# A minibinder around an aspartate loop

Let's begin with an aspartate. It sits in a short loop between two strands, followed by a pair of glycines, so a charged side chain stands right beside a stretch of bare backbone. It belongs to our target, a dinitrogenase iron-molybdenum cofactor biosynthesis domain-containing protein from Pyrobaculum.

Here is the target: MRILVPVEKPMGLESPISEEFGEAPYFAIVTDGGVQILTNEEVMRSFRHKWEAIVALKPDVVITKEIGRPAYQALRSRGVRIYLAEGATLKEVLEKLRRGELEEFPPELVHEPRHRH

And here is our starting design, a helical minibinder of 74 residues: PSLPERRARFTAAKEALRRAFARRARAAPRSEHRRIFEEYLGLVQRLARRMGLAEHVEFDPEILFYIFELELKR

That aspartate is the target's Asp32. All three binder helices reach it, while a binder loop runs along the neighbouring strand at target Val35. Every structure here is computed rather than measured, and so is every effect on binding, which reflects how a structure prediction model judges the interface. We make each mutant from the running best and compare the two.

## Around the glycines and the binder loop

We start with L64W, and predicted affinity falls. The binder's Leu64, on helix 3, lies against target Asp32, Gly33 and Gly34. With tryptophan there, the model cannot place the binder reliably, so we have no new contacts to read. Glycines let a partner come very close, and the likely trouble is that an indole needs more room than this spot offers.

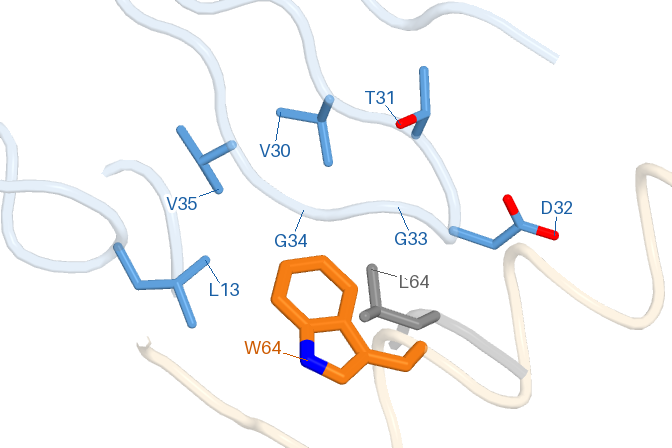
L64W, with the old side chain in gray, the new one in orange and target residues in blue, including Asp32, Gly33 and Gly34. Here and below, any dashes link polar atoms that lie close in one sampled model; only those that persist from model to model count as bonds in the text.

Next, H56L comes out behind in the prediction. His56, in the binder loop, only grazes target Val35, yet the leucine mutant has no dependable binding geometry. So faint a contact doesn't explain the result.

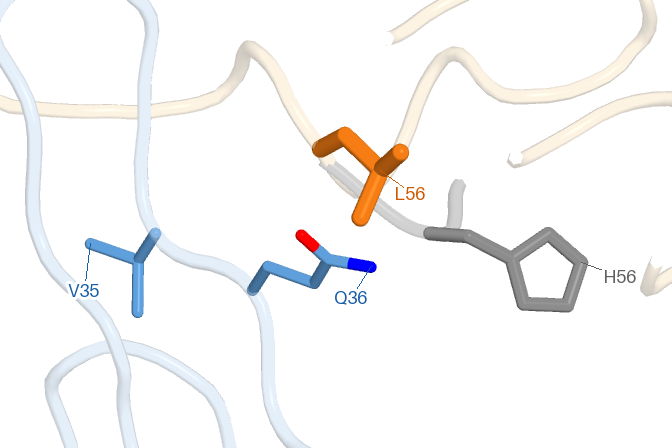
H56L laid onto the earlier design's pose, near target Val35 and Gln36.

The I63Y mutant is inferior by the score. Ile63 of helix 3 rests on Leu94 in a target helix, one aliphatic side chain against another. With tyrosine, the arrangement of the complex becomes uncertain. Perhaps a long, flat ring with a polar tip fits poorly where a compact hydrocarbon sits.

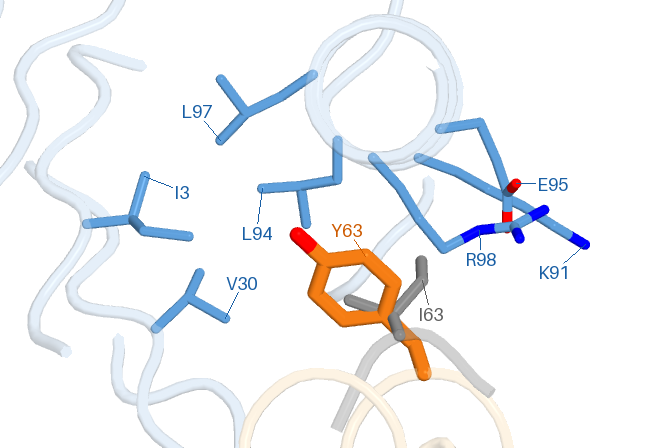
I63Y among target residues including Lys91, Leu94, Leu97 and Arg98.

With V57T, predicted affinity falls. The binder's Val57 brushes target Gly33, Gly34 and Val35, and the threonine mutant yields no trustworthy placement. Threonine has nearly the shape of valine, with a hydroxyl replacing a methyl, which suggests that polarity is the problem. The starting design remains our running best.

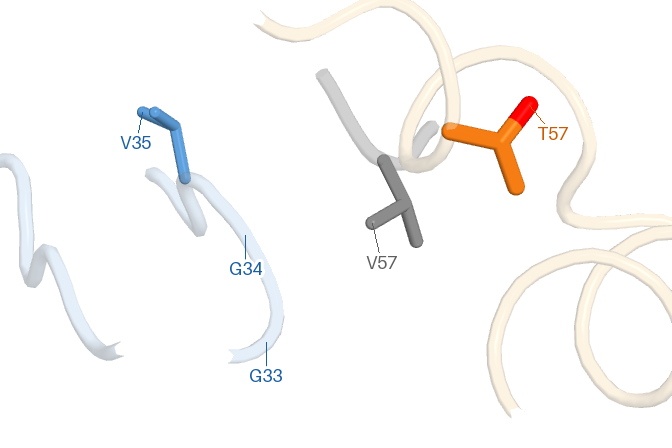
V57T overlaid on the earlier design's pose, beside target Gly33, Gly34 and Val35.

## Along helices 3 and 2

Now take Y66W, which comes out ahead in the prediction. The binder's Tyr66 leans on target Leu97 and Arg98. Tryptophan keeps both and also reaches Ile3, on a target strand, so its broader ring plausibly covers more of the hydrophobic surface where strand meets helix.

Contacts shift elsewhere too. Binder Arg7 gains hydrogen bonds to target Gln36 and the backbone of Ile37, and binder Lys14 forms a salt bridge with target Asp32, while binder Ile67 loses touch with target Met1. We carry Trp66 forward.

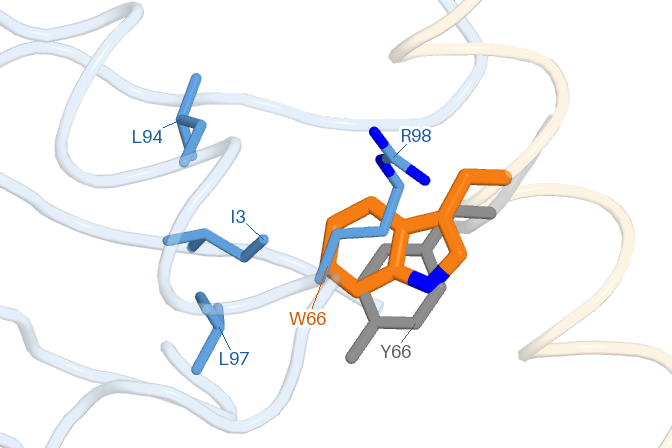
Y66W with target Ile3, Leu94, Leu97 and Arg98.

On making L70E, we see predicted affinity fall sharply. Leu70, a turn further along helix 3, lies against the target's Met1. With glutamate, the model settles on no clear complex. A carboxylate is costly to take out of water, and is probably a poor substitute for leucine beside a methionine.

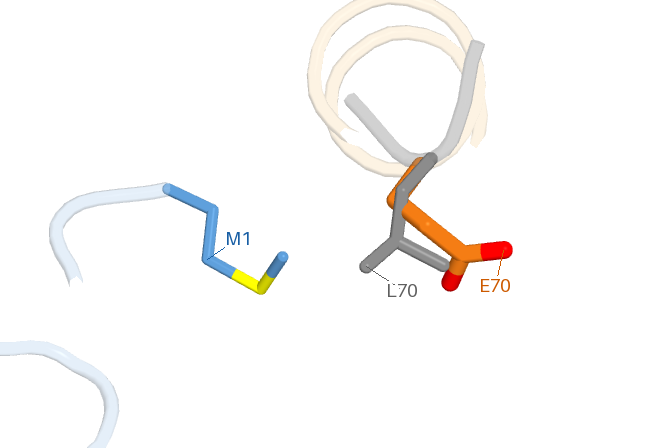
L70E next to target Met1.

F37D is far inferior by the score. Phe37, on binder helix 2, makes only glancing contact with target Asp32, and the mutant cannot be positioned with confidence. Losing so little contact hardly accounts for the drop. The new aspartate may repel Asp32, or removing the ring may disturb the binder's own packing.

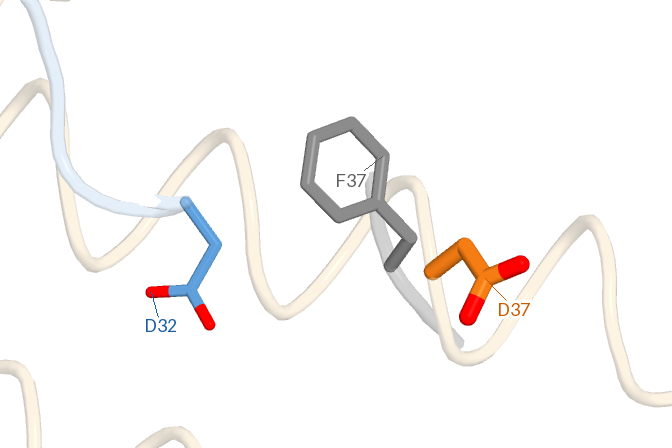
F37D superimposed on the earlier design's pose, with target Asp32.

## The strand edge and the helical patch

Back in the binder loop, V57I comes out far ahead in the prediction. In the running best, Val57 now sits against target Gly34 and Gln36, and isoleucine has exactly the same partners. The contacts alone therefore don't explain the gain. My reading is that an extra carbon fills the space more snugly, and a preference for hydrocarbon would also fit the threonine result. Ile57 joins Trp66 in the running best.

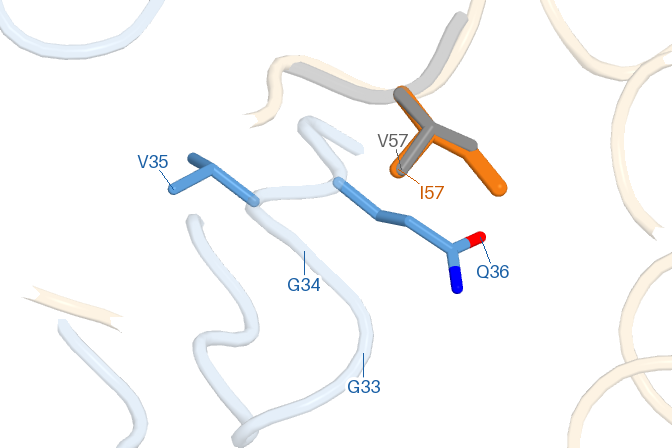
V57I alongside target Gly33, Gly34, Val35 and Gln36.

Then comes W66Y, and predicted affinity falls steeply. Binder Trp66 spans target Ile3, Leu97 and Arg98, whereas tyrosine here holds only Arg98. We have now seen this exchange in both directions, and the prediction prefers tryptophan with either valine or isoleucine at position 57. Its reach across the hydrophobic patch is the likely reason.

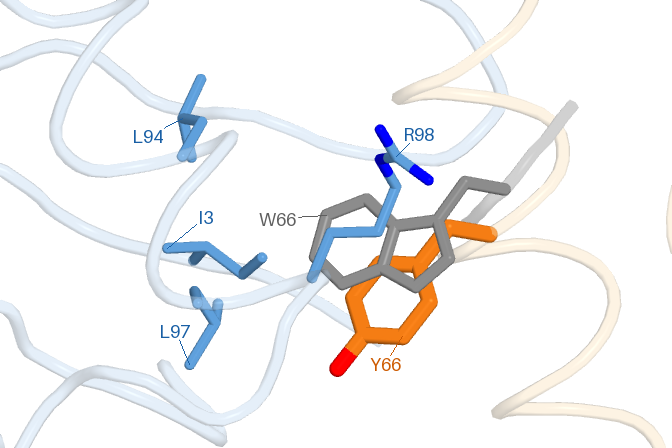
W66Y facing target Ile3, Leu94, Leu97 and Arg98.

## Charged side chains on the helices

E71D comes out about level in the prediction. The binder's Glu71 hydrogen bonds to the backbone of target Met1. Aspartate keeps that bond and adds packing against Met1, but its negative charge lies close to target Asp32. The gain and the penalty may cancel, and we keep Glu71.

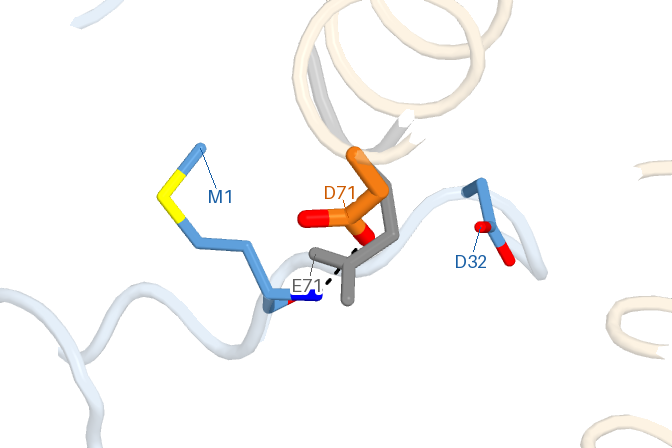
E71D with target Met1 and Asp32.

With R46A, predicted affinity is essentially unchanged. Neither arginine nor alanine at this position on binder helix 2 touches the target consistently, so there seems to be little at the interface to gain or lose. Arg46 stays.

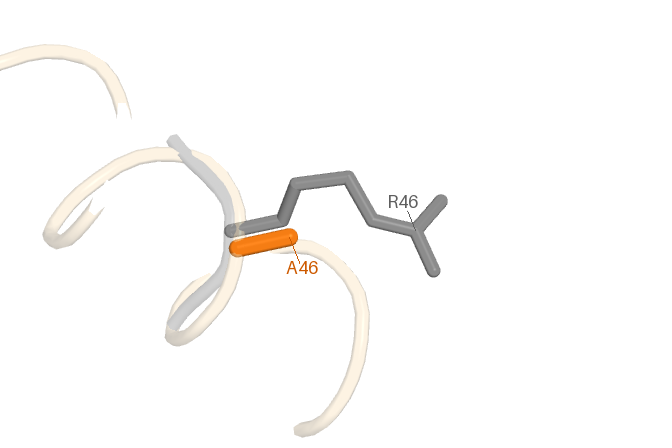
R46A on the binder, with no target residue near enough to be drawn.

## The aspartate loop and its flanks

The L64F mutant comes out far behind in the prediction. In the running best, binder Leu64 nestles against target Asp32 and Gly34, and phenylalanine leaves the model unsure where the binder belongs. Both aromatics tried here fare worse than leucine, which suggests that a rigid ring is hard to accommodate so near the target's backbone.

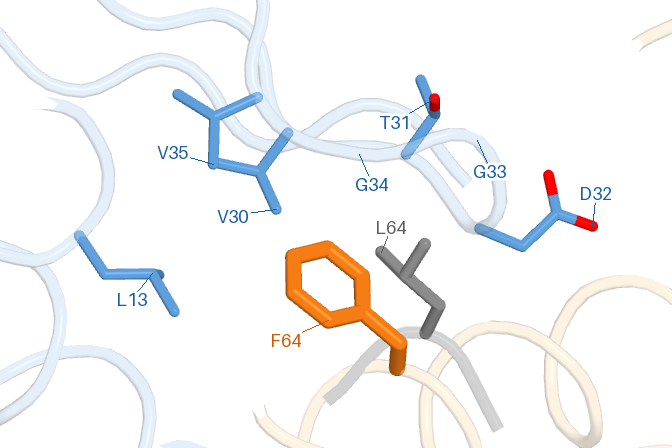
L64F beside target Leu13 and the stretch from Val30 to Val35.

For E58D, predicted affinity falls. Glu58, in the binder loop, pairs backbone to backbone with target Val35. It also lies against target Leu13 and hydrogen bonds to that residue's backbone. Aspartate preserves the Val35 pairing but loses its hold on Leu13. The charge is the same, so the shorter reach is the probable cause.

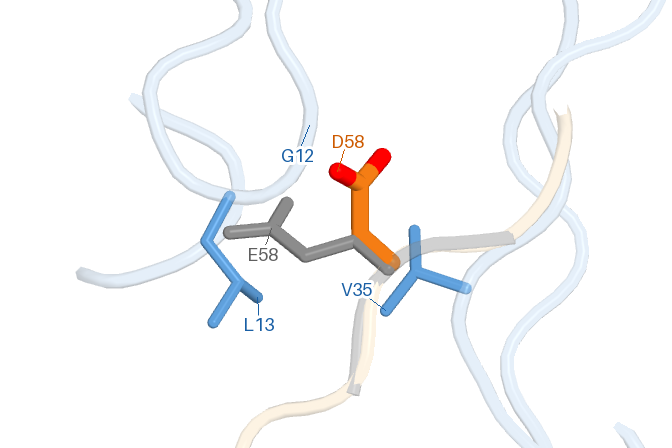
E58D near target Gly12, Leu13 and Val35.

By the score, I67L is inferior. In the running best, binder Ile67 is back in touch with target Met1, and also meets Ile3, Val30, Thr31 and Asp32. Leucine retains all of these except Ile3. The two side chains are isomers, so the position of the branch appears to matter for filling this site.

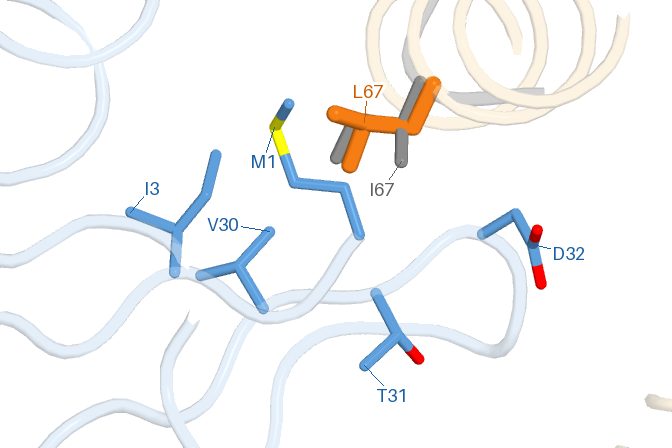
I67L surrounded by target Met1, Ile3, Val30, Thr31 and Asp32.

Over on helix 1, R18A is superior by the score. The binder's Arg18 rests against target Asp32, while alanine scarcely reaches it. You might expect an arginine beside an aspartate to help, but this one makes no salt bridge in the model, and binder Lys14 already supplies one. Trimming it may relieve crowding, though the contacts don't establish that. We add Ala18 to the running best.

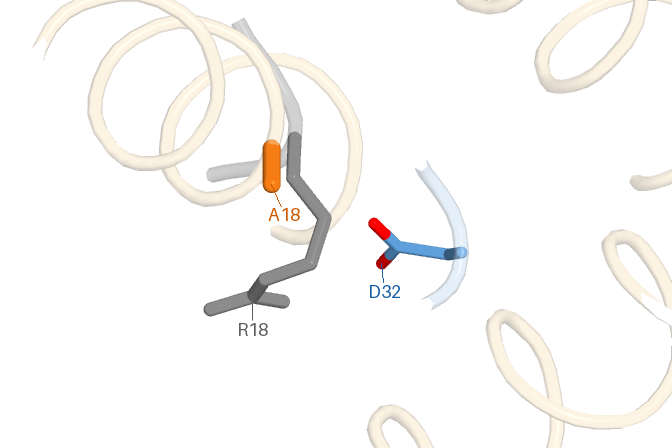
R18A beside target Asp32.

With I67E, predicted affinity falls a long way. Binder Ile67 covers the hydrophobic Met1, Ile3 and Val30 of the target, along with Thr31 and Asp32, and the glutamate mutant has no well-defined bound position. It would presumably bury a charge among nonpolar groups, next to another acid. That would be a harsher mismatch than leucine's change of shape, and we keep Ile67.

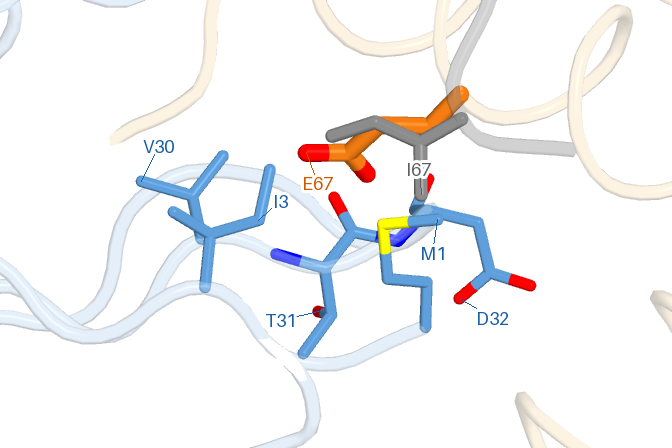
I67E with target Met1, Ile3, Val30, Thr31 and Asp32.

## The interface as a whole

The best design of the series is R18A+V57I+Y66W. It comes out far ahead of the start in the prediction, and its interface is modelled with confidence.

Here is its sequence: PSLPERRARFTAAKEALARAFARRARAAPRSEHRRIFEEYLGLVQRLARRMGLAEHIEFDPEILFWIFELELKR

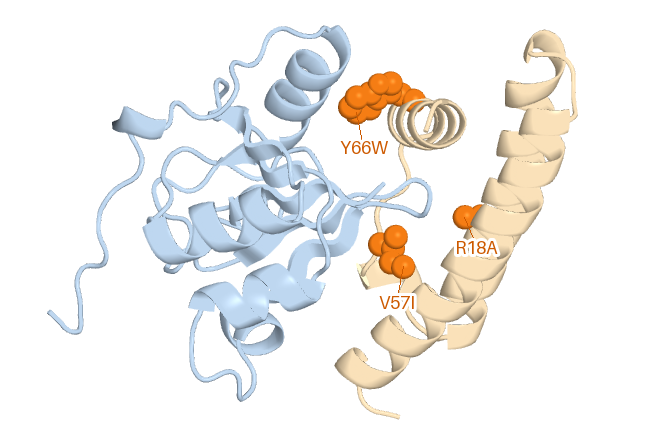
The whole final complex, with the target in pale blue, the binder in pale orange and the side chains of R18A+V57I+Y66W as orange spheres.

So what does this target want? On binder helix 3, the predictions favor a closely fitted hydrophobic face. That means tryptophan at 66 to span target Ile3, Leu97 and Arg98, and isoleucine at 67 to reach target Ile3 as well as Val30. Around them they favor aliphatic side chains: Ile63 against target Leu13 and Leu94, Leu64 against the aspartate loop, and Leu70 against target Met1.

In the binder loop, they favor isoleucine at 57, over target Gly34 and Gln36, and glutamate at 58, long enough to reach target Leu13 while its backbone pairs with Val35. Target Asp32 takes a salt bridge from binder Lys14 and a hydrogen bond from binder Tyr40, and binder Arg7 pairs with target Glu42, though no mutant tests those binder positions. Alanine is preferred to arginine at binder position 18, while 71 accepts either acid and 46 tolerates alanine.

What the predictions advise against in the binder is an aromatic ring at 63 or 64, an acid at 37, 67 or 70, a hydroxyl at 57, and leucine in place of His56. They favor the big ring where the target offers a broad hydrophobic patch, and branched aliphatic side chains at 57 and 64, where it offers bare backbone.